# Reshaping a minibinder along the strand of an RNase H domain

A tyrosine sits midway along a beta strand in an RNase H type-1 domain-containing protein from Paenibacillaceae, our target. Our 75-residue minibinder lays a strand of its own alongside it.

Target sequence: MDSSLHFLVKRAYATPSLRQNMMNSGMICMYSDFSGQKETNDCGIACCWVYRRNIYVDSKQVTVEQIGDSVHGELLAIVYSLEILGETLAEMETRPKIAMLYTDCSCIARLISKDSHLKPQYEEMRNQITATINGLKMFFPEISVRVKYISNHKKNNALHKIAHVAARKAIGKS

Starting binder: FDDPNARRYQYLFVTSDGEEIVVDVVVSEDGSKIVFNFRPAGEPPPDGEEAPLQTFKPRRSFDEIAEILLREFIQ

This is the structural model for those sequences.
Amino acid sequence: MDSSLHFLVKRAYATPSLRQNMMNSGMICMYSDFSGQKETNDCGIACCWVYRRNIYVDSKQVTVEQIGDSVHGELLAIVYSLEILGETLAEMETRPKIAMLYTDCSCIARLISKDSHLKPQYEEMRNQITATINGLKMFFPEISVRVKYISNHKKNNALHKIAHVAARKAIGKS
Amino acid sequence: FDDPNARRYQYLFVTSDGEEIVVDVVVSEDGSKIVFNFRPAGEPPPDGEEAPLQTFKPRRSFDEIAEILLREFIQ
Repeated sequence: MDSSLHFLVKRAYATPSLRQNMMNSGMICMYSDFSGQKETNDCGIACCWVYRRNIYVDSKQVTVEQIGDSVHGELLAIVYSLEILGETLAEMETRPKIAMLYTDCSCIARLISKDSHLKPQYEEMRNQITATINGLKMFFPEISVRVKYISNHKKNNALHKIAHVAARKAIGKS
Repeated sequence: FDDPNARRYQYLFVTSDGEEIVVDVVVSEDGSKIVFNFRPAGEPPPDGEEAPLQTFKPRRSFDEIAEILLREFIQ
């Protein structure tokens, strides 16, 4: 591992806004990311999330049948992150009031909240995301689950970079 | 997290303000799950249980911790 993972963890703690998110007991902050390989259908997906002085990193390799489509990969990472959220909330004795998922998918608001024309593969992913969110609302009605694009002025976010590093490692990229 | 083969590490780092922070790291057997827990030196464990005040000395150098984390992530 280049020094990046433990440096990113240290940088997150040293960054006041990220440290505040790490210390917050009323909110879970999650960051999703995806990494693909040109030569295979293998993709890495990851979620870095923080709650009550913990940083959690979840990652896995998935195999997809797609051609050079990073939007599909980002949507897979979002679904993965929301599934982790559901599993995590089910095991908690005391739950946060807000769960925020940040994504590098700039069109995410359009994909999940509007009747937009989508390619068929994106329609299925939209259906998965909305079904997962609706399931979370049904099982955890007191929790506000939000998915937002991580805007340009929030670039170089150490927590999001941790997710990026984890996604790359899941498929053997350095 | 409930991986019986999880690997556990602990290290200390010092902030620019001189605060000593203990970091506990748990890594699943396949590396797919990692947890970092942060607490000031001498503060009780995160489960809310009060622990005796204690003074920590560095348990491992920063380079040693970086090496351990590097091995666990396998490049």

The tyrosine is the target's Tyr56. Binder residues 32 to 38, mostly in strand 3, pair with the target's backbone from Ser59 to Arg53, while the binder's first two strands and its helix reach residues near the target's N-terminus.

Nothing here is measured: the structures are computed, and the effect of each swap is inferred from a model's assessment of the interface. Each step tests one swap in the working design, the best binder so far.

## 1. D63E

Asp63, in the binder's helix, has no lasting contact with the target. Set against the working design, the D63E variant is predicted to bind equally well. The longer glutamate reaches the target's Phe7, but an aromatic ring probably has little to offer an acid. Asp63 stays.

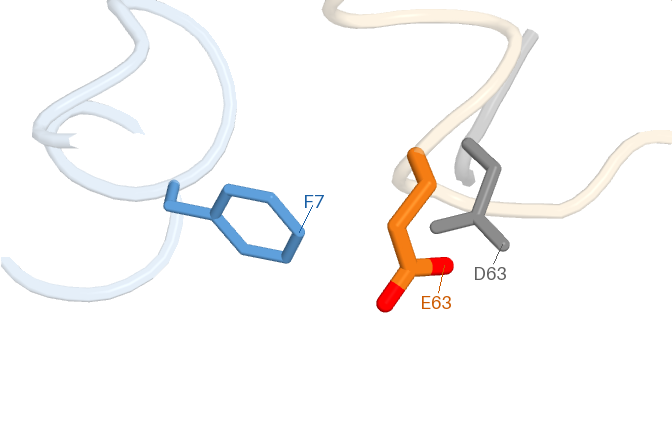
D63E near the target's Phe7, with the old side chain gray, the new one orange and target residues blue. Each close-up shows one of several predicted models, with close polar atoms joined by dashes; a bond that most other predictions lack is treated as absent in the text.

## 2. I74F

Near the end of the same helix, Ile74 also lacks a stable partner. Swapping in phenylalanine does not alter predicted binding. The ring meets the target's Leu5 and Val165 and the pose shifts, bringing the binder's Phe62 to Val9. But the binder's Phe13 leaves the target's Lys10 and Tyr13, and its Phe36 leaves Val9. Gains and losses may cancel, and Ile74 stays.

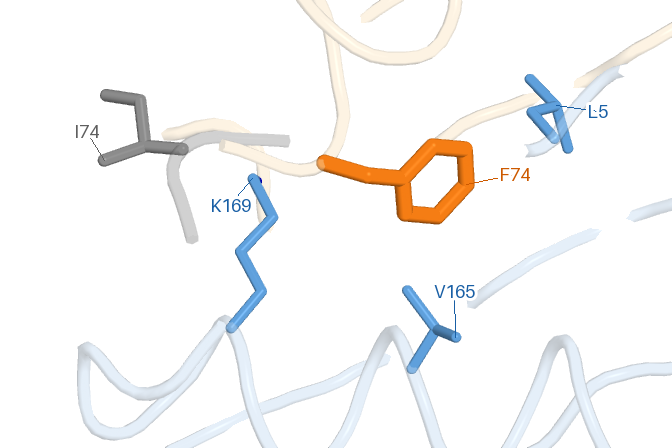
I74F with the target's Leu5, Val165 and Lys169.

## 3. E19N

Glu19, on binder strand 2, forms a salt bridge with the target's Arg19. With E19N, modelled binding holds steady. The neutral asparagine only grazes the target's Tyr13, and the binder resettles. The bridge seems dispensable, as is common when water competes for both charges. With nothing gained, Glu19 remains.

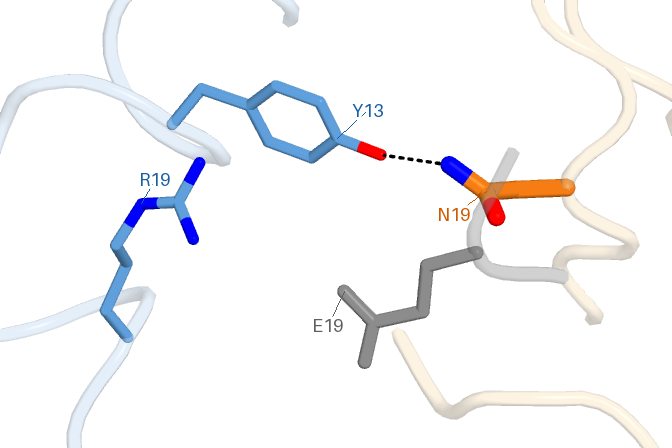
E19N with the target's Tyr13 and Arg19.

## 4. Y11F

Tyr11, on binder strand 1, just brushes the target's Val9. The Y11F variant is predicted to be a stronger binder than the working design. Its ring now rests against the target's His6. The swap removes only a hydroxyl, so a wholly nonpolar side chain may be easier to bury here. Y11F joins the working design.

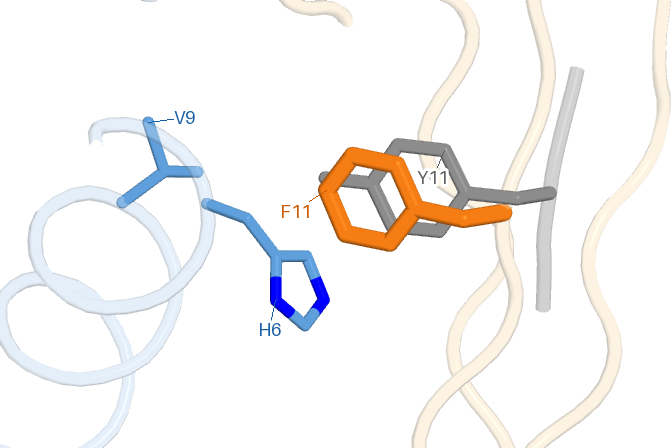
Y11F with the target's His6 and Val9.

## 5. I34P

Ile34, on binder strand 3, meets the target's Val57 through both a backbone hydrogen bond and its side chain. Swapping in proline severely impairs predicted binding, and the model cannot place the binder reliably. The likely cost is losing a branched, nonpolar residue well suited to a strand. Proline also has no backbone NH to donate. Ile34 stays.

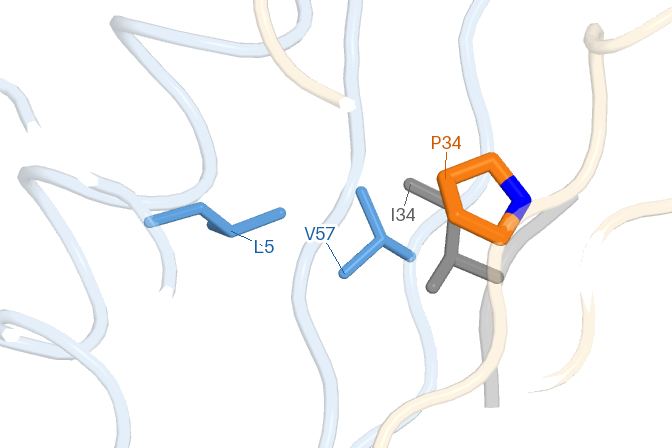
I34P, overlaid on the earlier pose, with the target's Leu5 and Val57.

## 6. A66L

Ala66, in the binder's helix, lies against the target's His6. With A66L, predicted binding weakens. Although larger, leucine keeps no consistent target contact, which suggests that the space suits only a small side chain. The working design keeps alanine.

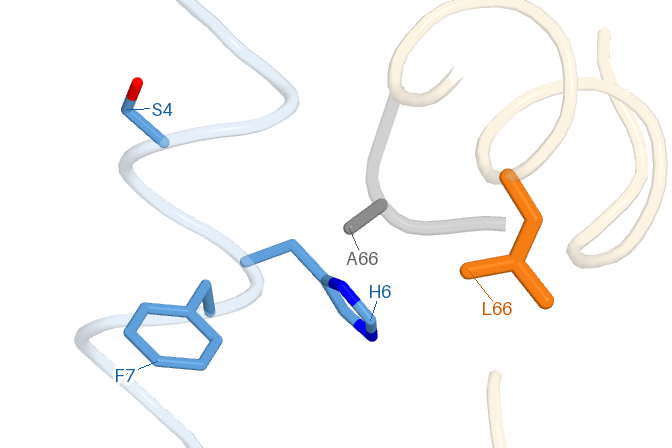
A66L with the target's Ser4, His6 and Phe7.

## 7. F36Y

The binder's Phe36 nestles among the target's Leu5, Val9 and Ile55, and bonds to the backbone of Ile55. The F36Y variant comes out as a weaker binder in the model. Tyrosine preserves the backbone bond but loses Leu5, and the binder's Phe13 slips off the target's Lys10. A hydroxyl is probably unwelcome among these greasy side chains, so Phe36 stays.

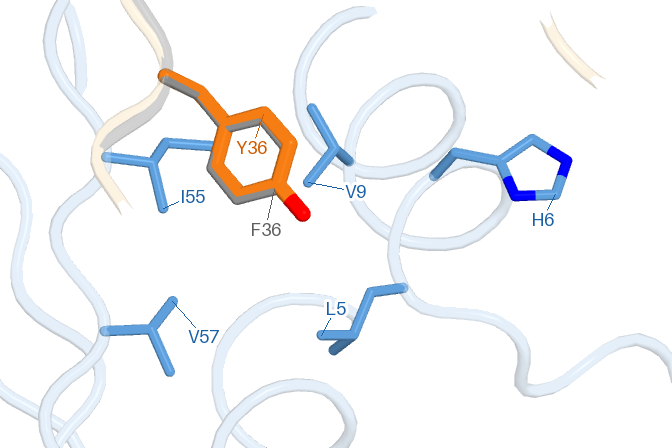
F36Y with the target's Leu5, His6, Val9, Ile55 and Val57.

## 8. K33Q

Lys33, on binder strand 3, makes a salt bridge with the target's Asp58. Putting glutamine there sharply impairs predicted binding. It still hydrogen-bonds to Asp58, but the pose shifts, and the binder's Phe11, Phe13 and Glu19 all lose contacts. A neutral hydrogen bond apparently cannot stand in for this charge pair. Lys33 is retained.

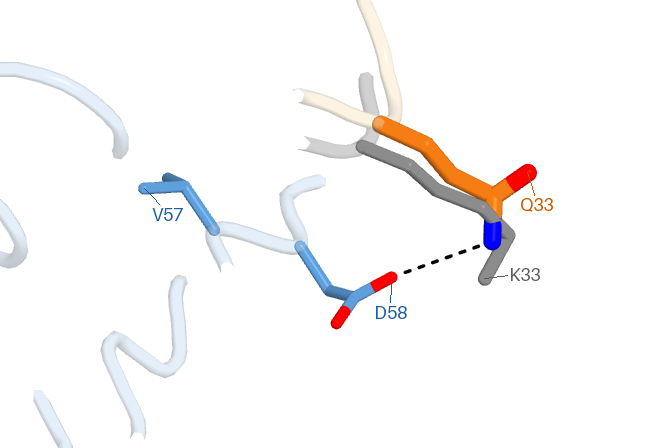
K33Q with the target's Val57 and Asp58.

## 9. I34R

We return to the binder's Ile34, which bonds to and leans against the target's Val57. With I34R, modelled binding weakens drastically, and no dependable pose emerges. Arginine has the backbone NH that proline lacks, so that group alone is not enough. Both results suggest a need for a nonpolar, strand-friendly side chain beside Val57. Ile34 stays.

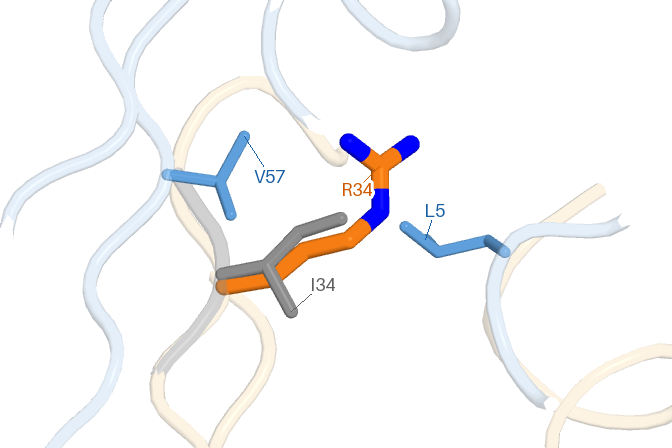
I34R with the target's Leu5 and Val57.

## 10. K33L

This step replaces the binder's Lys33, the partner of the target's Asp58, with leucine. The variant is predicted to be a far weaker binder than the working design, and its placement is uncertain. Polar glutamine and greasy leucine both lack a positive charge, making that the likeliest missing ingredient. Lysine remains.

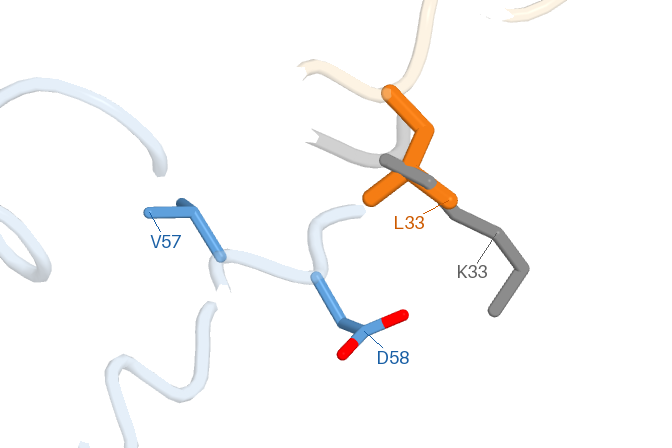
K33L, overlaid on the earlier pose, with the target's Val57 and Asp58.

## 11. F11M

The binder's Phe11 rests against the target's His6. Swapping it for methionine leaves predicted binding essentially unchanged, though methionine finds no regular partner on the target. The gain in step 4 therefore probably owes more to shedding tyrosine's hydroxyl than to touching His6. Phe11 stays.

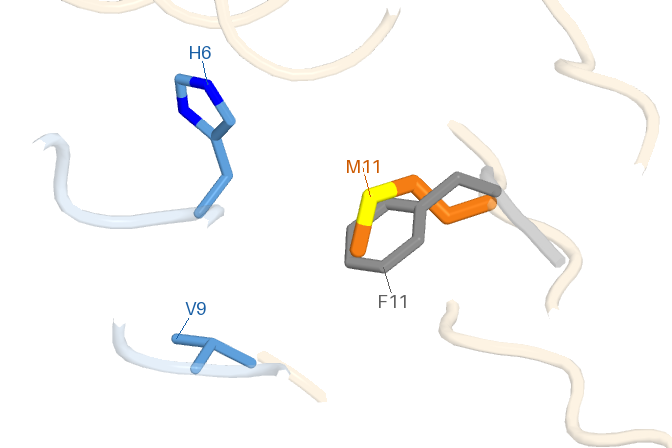
F11M with the target's His6 and Val9.

## 12. I21F

Ile21, on binder strand 2, sits against the target's Tyr13. With I21F, computed binding weakens. The new ring makes no lasting contact, and in the shifted pose the binder's Phe11 and Phe13 lose their partners too. Phenylalanine may be too bulky for this spot, so isoleucine stays.

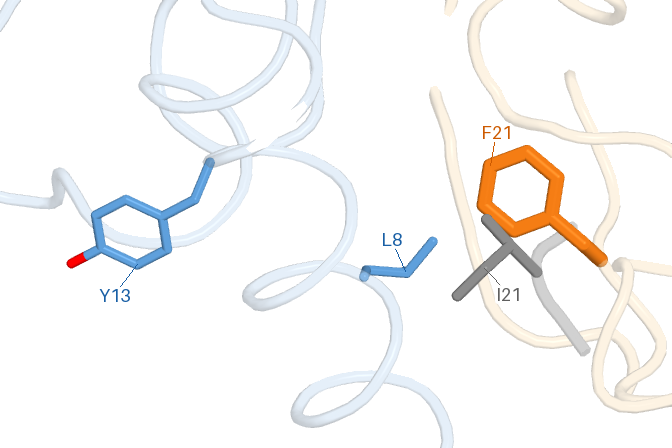
I21F with the target's Leu8 and Tyr13.

## 13. I74D

In the current working design, the binder's Ile74 touches the target's Lys169. The I74D variant is predicted to be an equivalent binder. Despite its opposite charge, aspartate only skims the lysine. With both a ring and an acid tolerated, this position seems to contribute little at this stage. Ile74 remains.

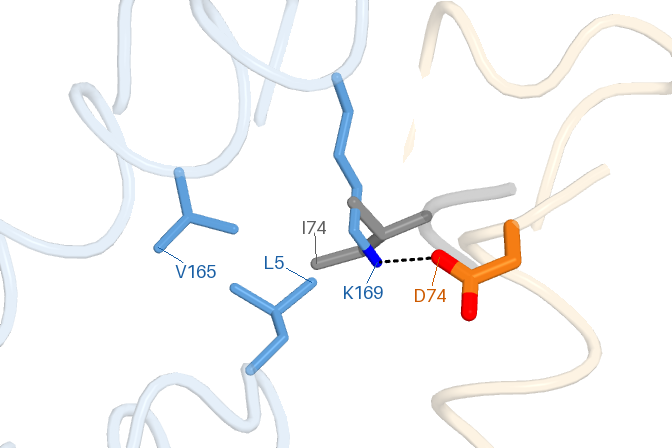
I74D with the target's Leu5, Val165 and Lys169.

## 14. V35S

Val35, on binder strand 3, lies against the target's Tyr56. The V35S swap greatly impairs predicted binding. Serine still touches the tyrosine, while the binder's Phe11 loses the target's His6. These contacts hardly explain so large a drop, but serine offers the ring less nonpolar surface and is less inclined to form a strand. Val35 stays.

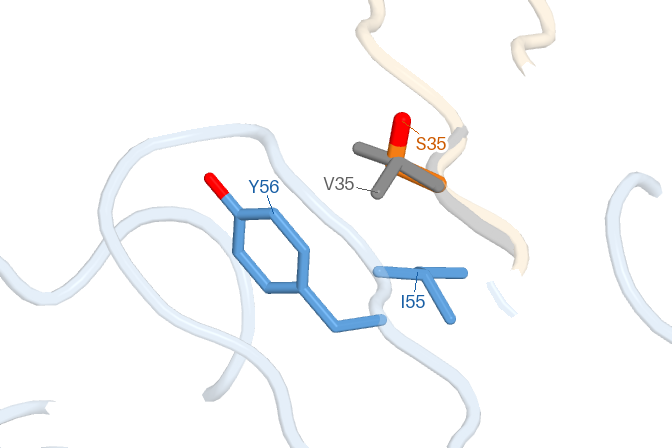
V35S with the target's Ile55 and Tyr56.

## 15. F38A

The binder's Phe38 reaches the target's Val9, Tyr13, Met22 and Ile55, and bonds to the backbone of Arg53. With F38A, predicted binding weakens dramatically, leaving no trustworthy pose. A methyl group cannot fill the space of a ring, so the swap probably removes a hydrophobic anchor. Phe38 is kept.

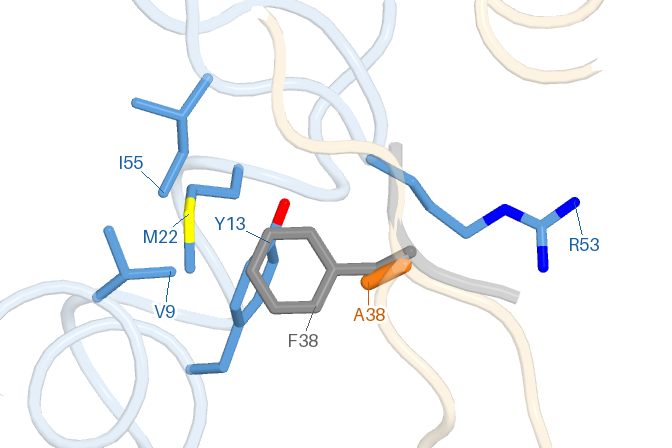
F38A with the target's Val9, Tyr13, Met22, Arg53 and Ile55.

## 16. R7E

Arg7, on binder strand 1, has no persistent contact with the target. Compared with the working design, the R7E variant is a stronger binder in the model.

Glutamate makes no such contact either, but the pose shifts. In the binder's helix, Glu67 gains a salt bridge with the target's Lys161, and Leu70 settles against Ile162 and Val165. The binder's Phe11 and Phe13 give up the target's His6, Lys10 and Tyr13. The effect looks indirect: perhaps a more negative binder suits this lysine- and arginine-rich surface. R7E is carried forward.

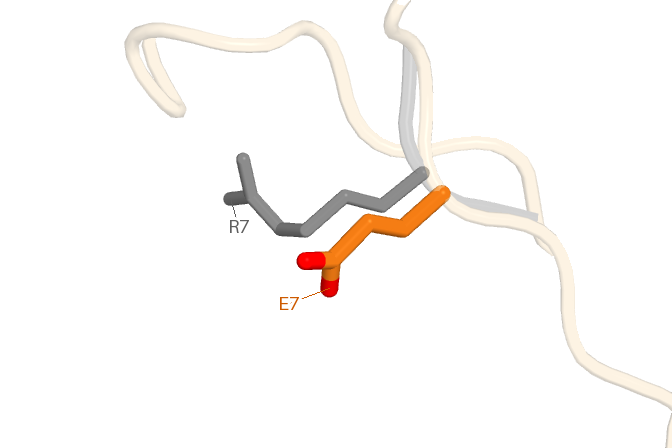
R7E, with no target residue near enough to draw.

## 17. N37R

Asn37, on binder strand 3, lightly touches the target's Arg53 and Asn54. Swapping in arginine impairs predicted binding. It lies against Asn54, but the binder's Ile34 loses its side-chain contact with the target's Val57. A long, positive side chain near Arg53 may unsettle the paired strands. Asn37 stays.

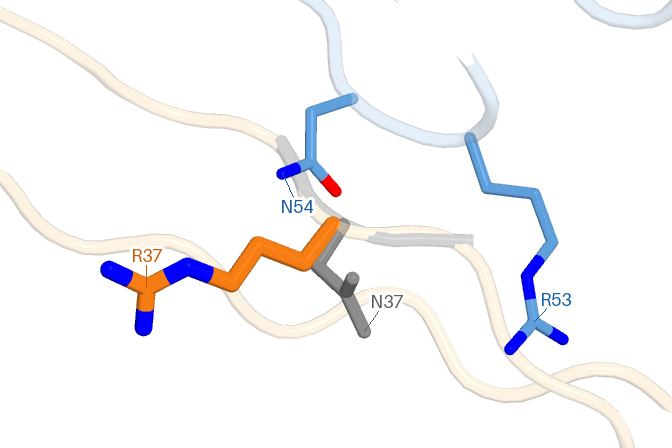
N37R with the target's Arg53 and Asn54.

## 18. F73L

Phe73, late in the binder's helix, hydrogen-bonds through its backbone to the target's Lys169. With F73L, modelled binding weakens. The binder adopts a different pose, with leucine making no sustained target contact. Leucine has the same backbone, so the ring may help position the helix, though the contacts do not show how. Phe73 stays.

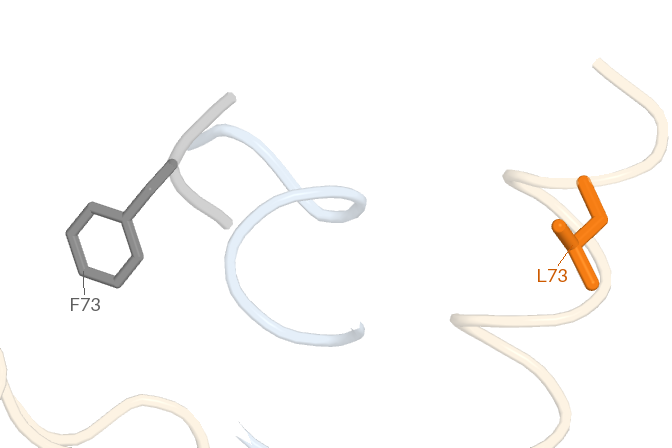
F73L, with the old binder overlaid on the new pose and no target residue near enough to draw.

## What this target wants

The best design carries Y11F and R7E. It is predicted to bind far better than the starting binder, and its modelled interface is confident.

Final binder: FDDPNAERYQFLFVTSDGEEIVVDVVVSEDGSKIVFNFRPAGEPPPDGEEAPLQTFKPRRSFDEIAEILLREFIQ

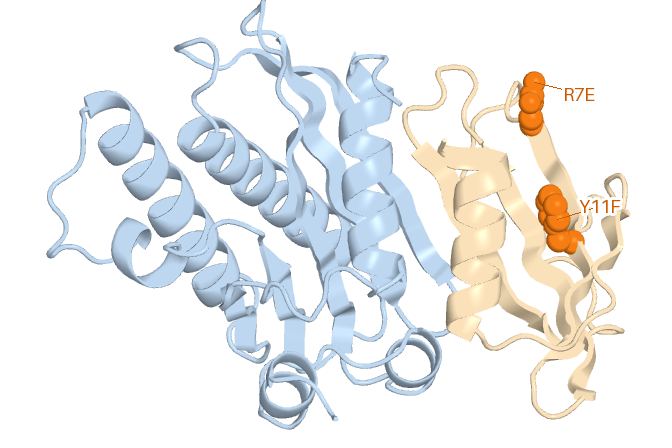
The final complex, with the target pale blue, the binder pale orange and the changed side chains as orange spheres.

Above all, the predictions favor an intact strand paired with the target's residues 53 to 59. On the binder, that means a positive charge at 33 for Asp58, branched nonpolar residues at 34 and 35 for Val57 and Tyr56, and phenylalanines at 36 and 38 against Ile55, the latter also reaching Met22.

In the final model, the binder's helix supplies a second surface. Its Phe62 covers the target's Leu18, Arg19 and Met22, its Glu67 pairs with Lys161, and its Leu70 and Ile74 meet the nonpolar patch around Ile162 and Val165. These contacts are largely untested, since the swaps at 74 came before the pose shifted in step 16.

Elsewhere on the binder, the predictions favor glutamate over arginine at 7, a nonpolar residue at 11 and phenylalanine over leucine at 73. They argue against removing the charge at 33, placing proline or arginine at 34, shrinking 35 or 38, adding a hydroxyl at 36 or putting arginine at 37, and, at least in the earlier pose, against extra bulk at 21 or 66.